A glutamate on one strand of our target offers its negative charge to the binder, with other acidic residues and a few hydrophobic side chains nearby. The target is the mRNA-capping enzyme subunit beta from Nematocida, or possibly one domain of it, and the binder is a nanobody. Every structure and outcome here is computed, and none is measured.

The target: MELEKTSEKNPHLIQILRKGLPDKLSSNMEIEIRFGTLMDKATQKRLSIKMLHPCIMERSDTLWFEASVTENDFTQMKKYFSTMFKDSEEKLIIDTLLKGIRRSEVREINGESVRVDPVIIKKKKLFFLDIFCPFSKYDMRISVCEEIVQKDTFGMQQVQGNIREKKRTTYTHPLFVVDVTEVNSGKESADIKYFTPSYEIEIEANNKTYEKDVFINIVNNSIDAIRQALKHR

The starting nanobody: DVQLQASGGGSVQAGGSLRLSCVASQNLNNRFILGWYRQVPGSQRERVALIYRASKLYAGSVEGRFTISRDNAKNSIYLQMNNLKPEDSAVYYCRAEYYKSYWGQGTQVTVSS

The two are predicted to dock like this:
Amino acid sequence: MELEKTSEKNPHLIQILRKGLPDKLSSNMEIEIRFGTLMDKATQKRLSIKMLHPCIMERSDTLWFEASVTENDFTQMKKYFSTMFKDSEEKLIIDTLLKGIRRSEVREINGESVRVDPVIIKKKKLFFLDIFCPFSKYDMRISVCEEIVQKDTFGMQQVQGNIREKKRTTYTHPLFVVDVTEVNSGKESADIKYFTPSYEIEIEANNKTYEKDVFINIVNNSIDAIRQALKHR
Amino acid sequence: DVQLQASGGGSVQAGGSLRLSCVASQNLNNRFILGWYRQVPGSQRERVALIYRASKLYAGSVEGRFTISRDNAKNSIYLQMNNLKPEDSAVYYCRAEYYKSYWGQGTQVTVSS
């Protein structure tokens, strides 16, 4: 997979991103692009405004970001990424969410669970930037978070929470990874047939090689990837 | 696939120190969860220490005595073990977890009183 240099594309977006993005990432920080839609609370539909270029949206109580794509688009975008990368990895992740804490367990797709202690990860949201993408079916959220491991104090028998069963395919580049994830969410005690599906596509920068201008180039390439994956022209 | 080679075990008297090393066959990016586990015969393998990004976690029985670290340039994970006790005797395994778990082949630590 090869990144195009795009410094000539979306020059105003680039200027704003340079001001808004961190110069460096600490060792615990992650920065990612989530594909989805900026939703208008009044209409309950995607924000409808006349813009000629992708733009950063100011934070507003009248908007929310739906970090998912349709099942059909998920399939097309996955196919697009599979043609751009030589290899991929697949895994099953079982997340149990309770009281703001995530217990995470990785299992092999076609095998039994690896029987080792689950990892408790606390994710602290630091900030986000929302990009409205005219002429594209999807918008983007850039999220910066910290992740910290913690001792498991809950015990399996005392706690029931919300489960996110994630079937994830990962495409790896030296500068970033693309996660294409089918998620089934429900309560731990519920029959799996009542789990709610969602489809997530995310690009996470490699923290060790993070450079602001490199990440901005990844953002610009992501805008083009949406258009190419979903529209052949 | 990642291959892990653990080393640095041996015999030491109680109160002594050892440093375990684990070398990976390829770069371990920031998404790997890295750790050291130990097992005595007849028991389940237990987590001793874990490092994820720069965040570290230790089993209560070793906290304050053991230190996990990583050297990204050498694709290596370390466990510095100080003030060793006979109950620390075990086979120690390094682990790297990403899309699946990769295990080292183990290194024996024996602490005599």

Numbering runs sequentially along each chain, without an antibody scheme, making that glutamate Glu147. Substitutions are always in the binder, and each design is compared with the incumbent, the best so far.

## Design 1: positions 52, 97 and 99

We begin with Y52K in CDR2 and E97Q and Y99F in CDR3, and the design ranks far lower. In the incumbent, Tyr52 hydrogen-bonds to target Glu147, Tyr99 lies against target Glu89 and Lys91, and Glu97 only grazes target Val106. The variant has no reliable pose, so we cannot say which change matters.

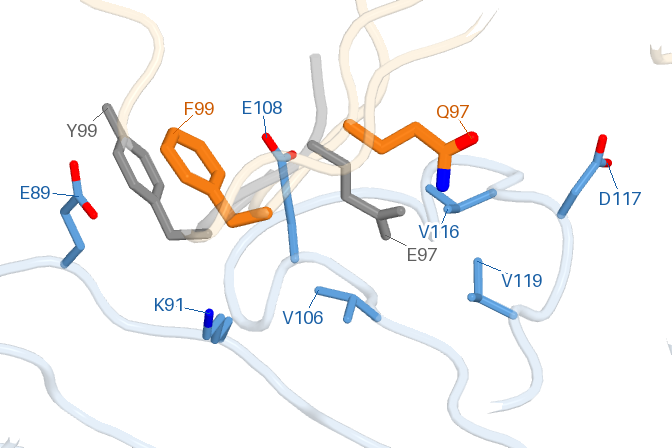
Y99F and E97Q near target Glu89, Lys91 and Val106, with old side chains gray, new ones orange and target residues blue. Dashes in these pictures mark polar contacts in a single prediction; only those that persist from model to model count as bonds in the text.

## Design 2: positions 52, 57 and 99

With Y52R, L57W and Y99D, the modelled interface deteriorates sharply. No convincing pose emerges. Tryptophan may crowd the spot where CDR2's Leu57 meets target Gln150 and Lys151, and aspartate may repel target Glu89.

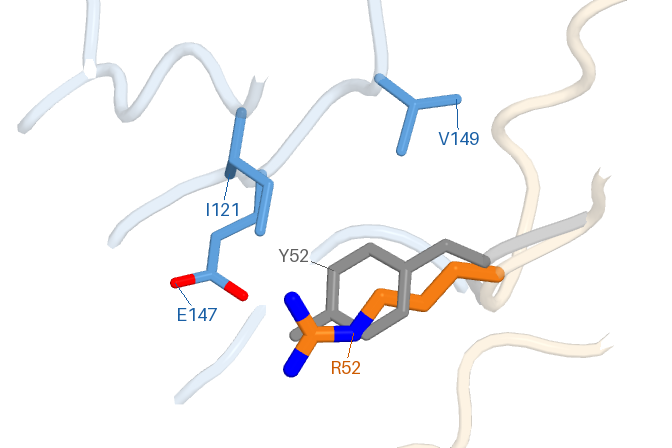
Y52R, laid onto the earlier design's pose, beside target Ile121, Glu147 and Val149.

## Design 3: positions 52 and 95

Y52K with R95E in CDR3 ranks lower. Lys52 forms a salt bridge with target Glu147 but gives up the tyrosine's packing on target Val149. Glu95 pairs with target Arg115, where Arg95 rested on target Val116. The new charge pairs apparently do not repay what is lost.

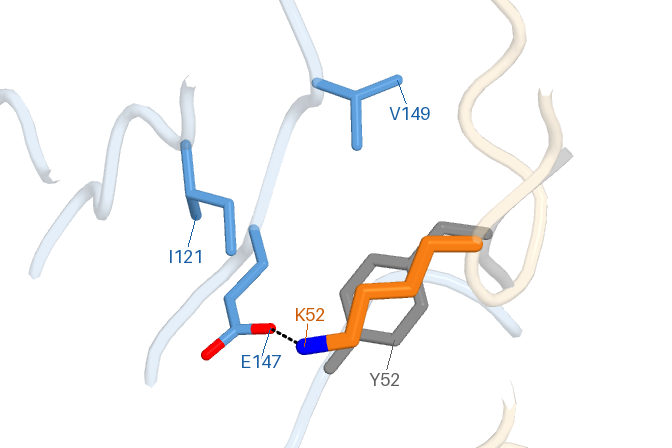
Y52K beside target Ile121, Glu147 and Val149.

## Design 4: positions 30, 98 and 99

Next come N30T in CDR1, Y98R and Y99E, and the modelled interface deteriorates. Thr30 settles against target Asn207 and Lys208, which Asn30 only brushed. Arg98 keeps the backbone hydrogen bond to target Lys91 and adds a salt bridge to target Glu89. But Glu99 sits near that same glutamate, and repulsion may outweigh the gains.

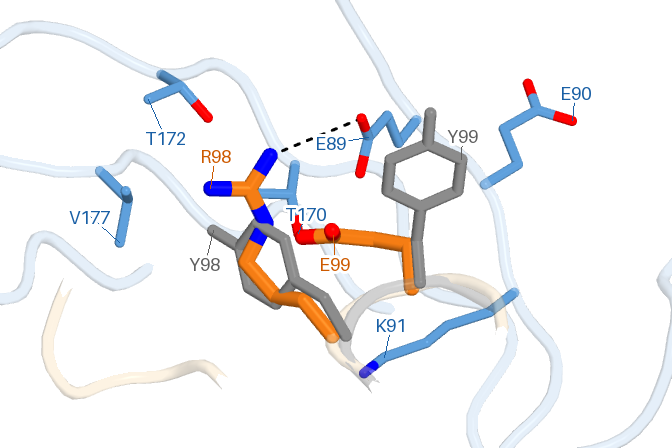
Y99E and Y98R near target Glu89, Glu90 and Lys91.

## Design 5: positions 53, 57 and 95

R53H, L57F and R95L together rank far lower. In the incumbent, CDR2's Arg53 forms salt bridges with target Glu30, Glu147 and Glu204. Histidine, shorter and mostly neutral, is a likely weak point, though with several changes and no dependable pose that remains an inference.

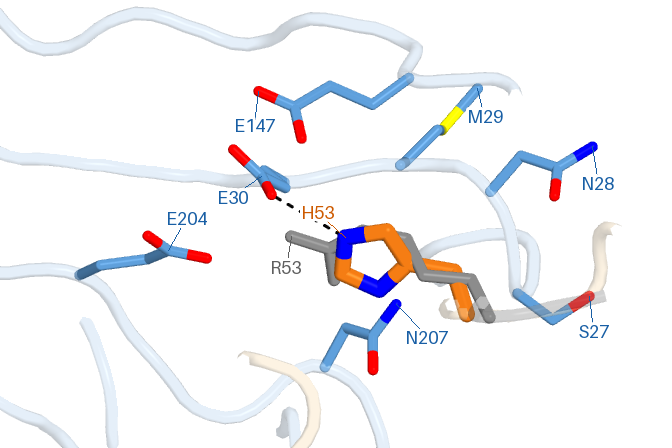
R53H among target Asn28, Glu30, Glu147 and Glu204.

## Design 6: positions 52 and 56

Pair Y52K with K56A, also in CDR2, and the design ranks lower. Position 56 hardly reaches target Val149 before or after, while Arg53 gains packing on target Ser27. Lys52 again trades the ring's packing for a salt bridge to target Glu147, seemingly a poor exchange in this setting.

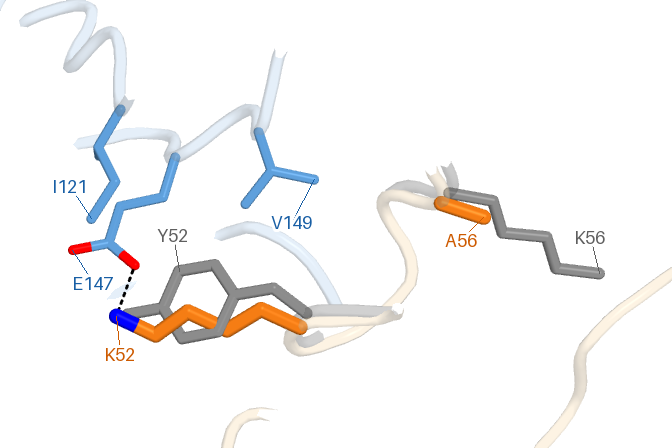
Y52K and K56A near target Ile121, Glu147 and Val149.

## Design 7: positions 53 and 95

The modelled interface deteriorates badly under R53D and R95Y. There is no trustworthy pose to inspect, but aspartate would put a negative charge among the target glutamates that Arg53 engages. We cannot separate that from the effect of Tyr95.

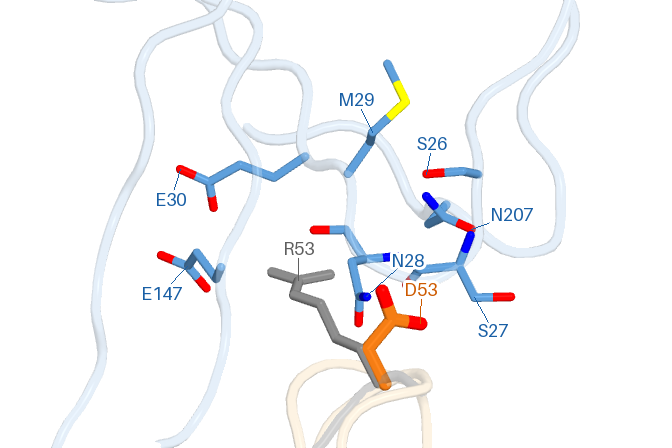
R53D, laid onto the earlier design's pose, among target Glu30, Glu147 and Asn28.

## Design 8: positions 54 and 99

With A54G in CDR2 and Y99N, the modelled interface improves. Ala54 packed on target Ser27 and hydrogen-bonded to target Asn28; Gly54 bonds backbone to backbone with Ser27, perhaps helped by its flexibility. Asn99 replaces ring packing with a hydrogen bond to target Glu89. Tyr98 also gains packing on Glu89, while Arg53 loses its packing on Asn28. Either substitution could be responsible, and both enter the new incumbent.

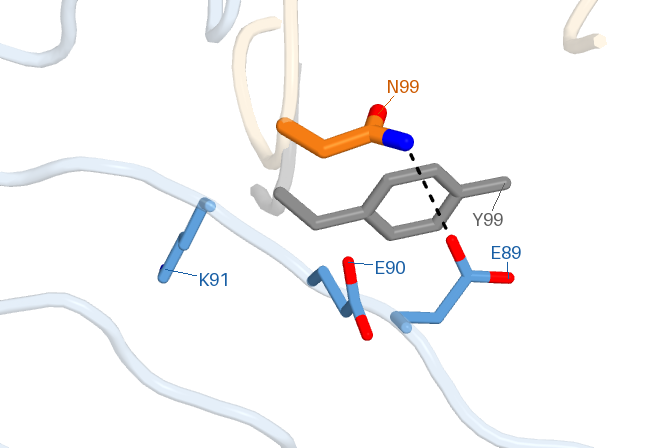
Y99N beside target Glu89, Glu90 and Lys91.

## Design 9: positions 33, 55 and 98

Adding I33Y in CDR1, S55G in CDR2 and Y98H gives a design that ranks far lower, its pose unresolved. The incumbent's Ile33 rests on target Val119, Ser55 hydrogen-bonds to the backbone of target Val149, and Tyr98 leans on target Glu89. Crowding, a missing hydroxyl or a smaller ring could each contribute.

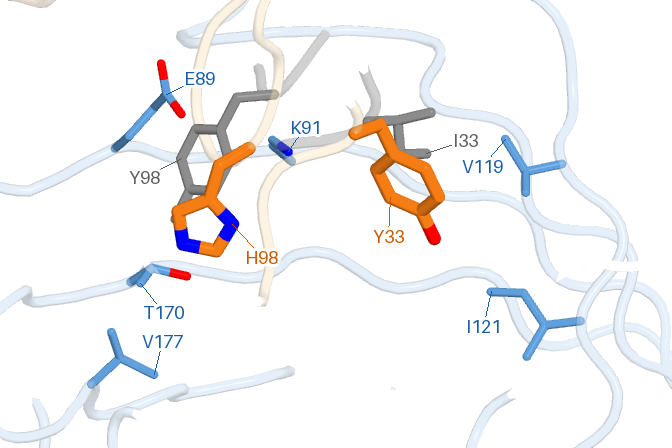
Y98H and I33Y near target Glu89, Lys91, Val119 and Ile121.

## Design 10: positions 57 and 98

L57G with Y98H also ranks far lower, without a credible pose. Glycine removes the side chain that meets target Gln150 and Lys151 and may loosen CDR2. His98 is shared with the previous design, which makes it suspect, but it is never tested alone.

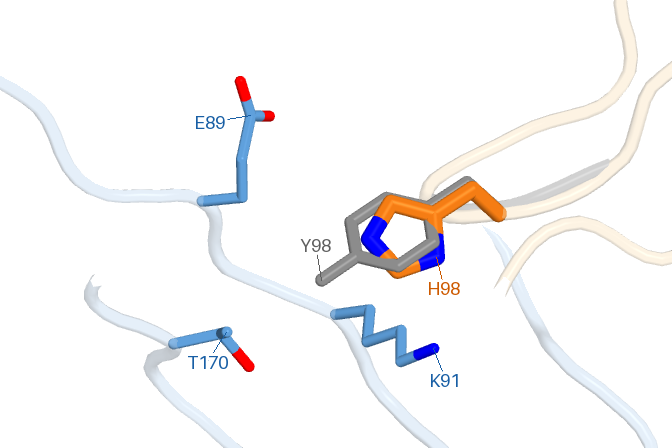
Y98H, laid onto the earlier design's pose, near target Glu89, Lys91 and Thr170.

## Design 11: positions 55, 56 and 97

For S55V, K56L and E97M, the modelled interface deteriorates steeply, and placement is uncertain. Lys56 and Glu97 make only glancing contact in the incumbent. That points tentatively to position 55, where valine cannot supply serine's side-chain hydrogen bond to the backbone of target Val149.

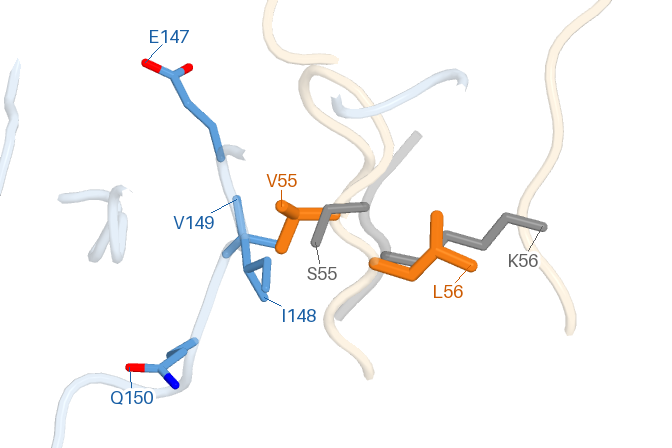
S55V and K56L, laid onto the earlier design's pose, along target Ile148, Val149 and Gln150.

## Design 12: positions 52, 56 and 57

Now take Y52K, K56A and L57A: the design ranks far higher. Lys52 swaps the tyrosine's hydrogen bond for a salt bridge with target Glu147 and keeps packing on target Ile121, despite the like charge of nearby target Arg102. Ala56 has no lasting contact. Ala57 leaves target Gln150 and Lys151 for target Val149 and Phe154. The binder's framework joins in, with Tyr37 against target Asp117 and Arg47 reaching target Phe154 and the backbone of Pro118.

Recall that Y52K and K56A ranked lower in design 6. The smaller residue at 57 may let the surfaces settle closer, but Gly54 and Asn99 are also present now, so alanine cannot take sole credit. This design becomes the incumbent.

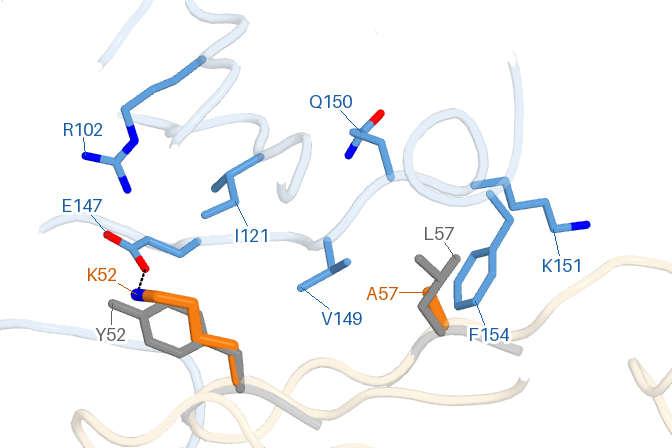
Y52K and L57A near target Ile121, Glu147, Val149 and Phe154.

## Design 13: positions 32, 95 and 97

F32W in CDR1, R95E and E97Q come together, and the modelled interface improves. Neither ring at 32 holds a target contact. Glu95 holds none either, giving up Arg95's bonds to target Asp117 and the backbone of target Arg115. Gln97, however, packs on target Val116 and hydrogen-bonds to the backbone of Asp117, an approach that a neutral amide may manage more easily than glutamate.

Tyr98 gains packing on target Lys91, while the framework loses some on target Asp117 and Lys208. No substitution is isolated, and all three are carried forward.

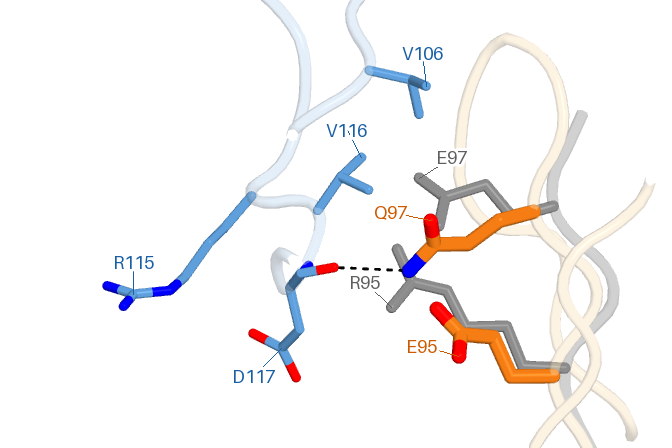
E97Q and R95E near target Val106, Arg115, Val116 and Asp117.

## Design 14: positions 54 and 55

With G54K and S55K, the design ranks lower. The lysines lie against target Ser27, Asn28 and Ile148 without forming salt bridges. Gly54's backbone bond to target Ser27 gives way to one with Asn28, Ser55's bond to target Val149 disappears, and Arg53 loses its bridge to target Glu147. Long side chains seem to displace this turn.

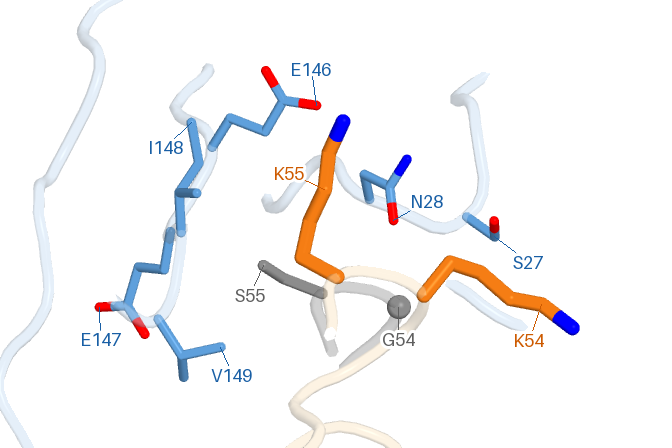
S55K and G54K near target Ser27, Asn28, Ile148 and Val149.

## Design 15: positions 30, 53 and 100

N30L, R53Y and K100Y in CDR3 rank far lower and yield no reliable pose. In the incumbent, Asn30 hydrogen-bonds to target Asn207, Arg53 bridges the target's glutamate cluster, and Lys100 pairs with target Glu108. Losing those polar anchors together is a plausible cause.

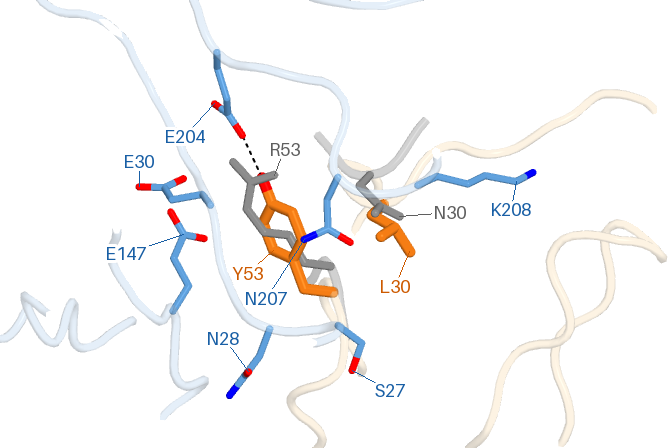
R53Y and N30L near target Glu30, Glu147, Glu204 and Asn207.

## What this target wants

The best is design 13, which ranks far higher than the start and has a confidently predicted interface. It carries F32W, Y52K, A54G, K56A, L57A, R95E, E97Q and Y99N.

Its sequence: DVQLQASGGGSVQAGGSLRLSCVASQNLNNRWILGWYRQVPGSQRERVALIKRGSAAYAGSVEGRFTISRDNAKNSIYLQMNNLKPEDSAVYYCEAQYNKSYWGQGTQVTVSS

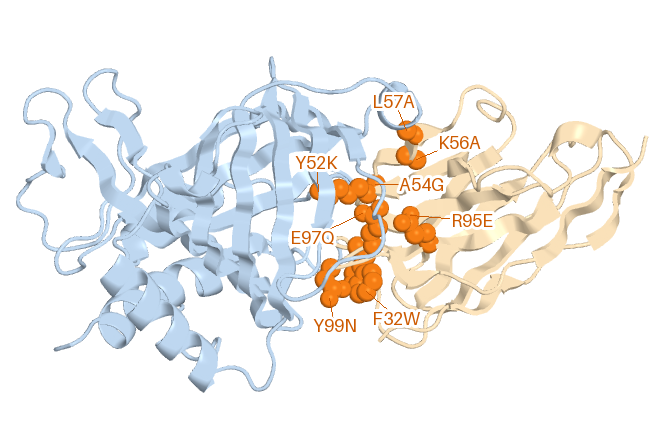
The whole final complex, target pale blue and binder pale orange, with side chains that differ from the start as orange spheres.

The predictions favor positive charges facing the target's acids: Arg53 at Glu30, Glu147 and Glu204, Arg31 at Asp179 and Glu204, and Lys100 at Glu108. Lys52 at Glu147 is favored only alongside a trimmed CDR2.

They favor small residues in that loop, with Gly54 and Ser55 bonding to the target's backbone and Ala57 joining the binder's Leu50 and Arg47 on target Phe154. In CDR3, they favor neutral polar side chains, with Gln97 at target Val116 and Asp117, and Tyr98 and Asn99 near target Glu89 and Lys91.

They weigh against replacing Arg53, Ser55 or Tyr98, putting an acid at 99, or adding bulk at 54 or 57. Each warning comes from combined substitutions, and whether any of these designs really binds remains unknown.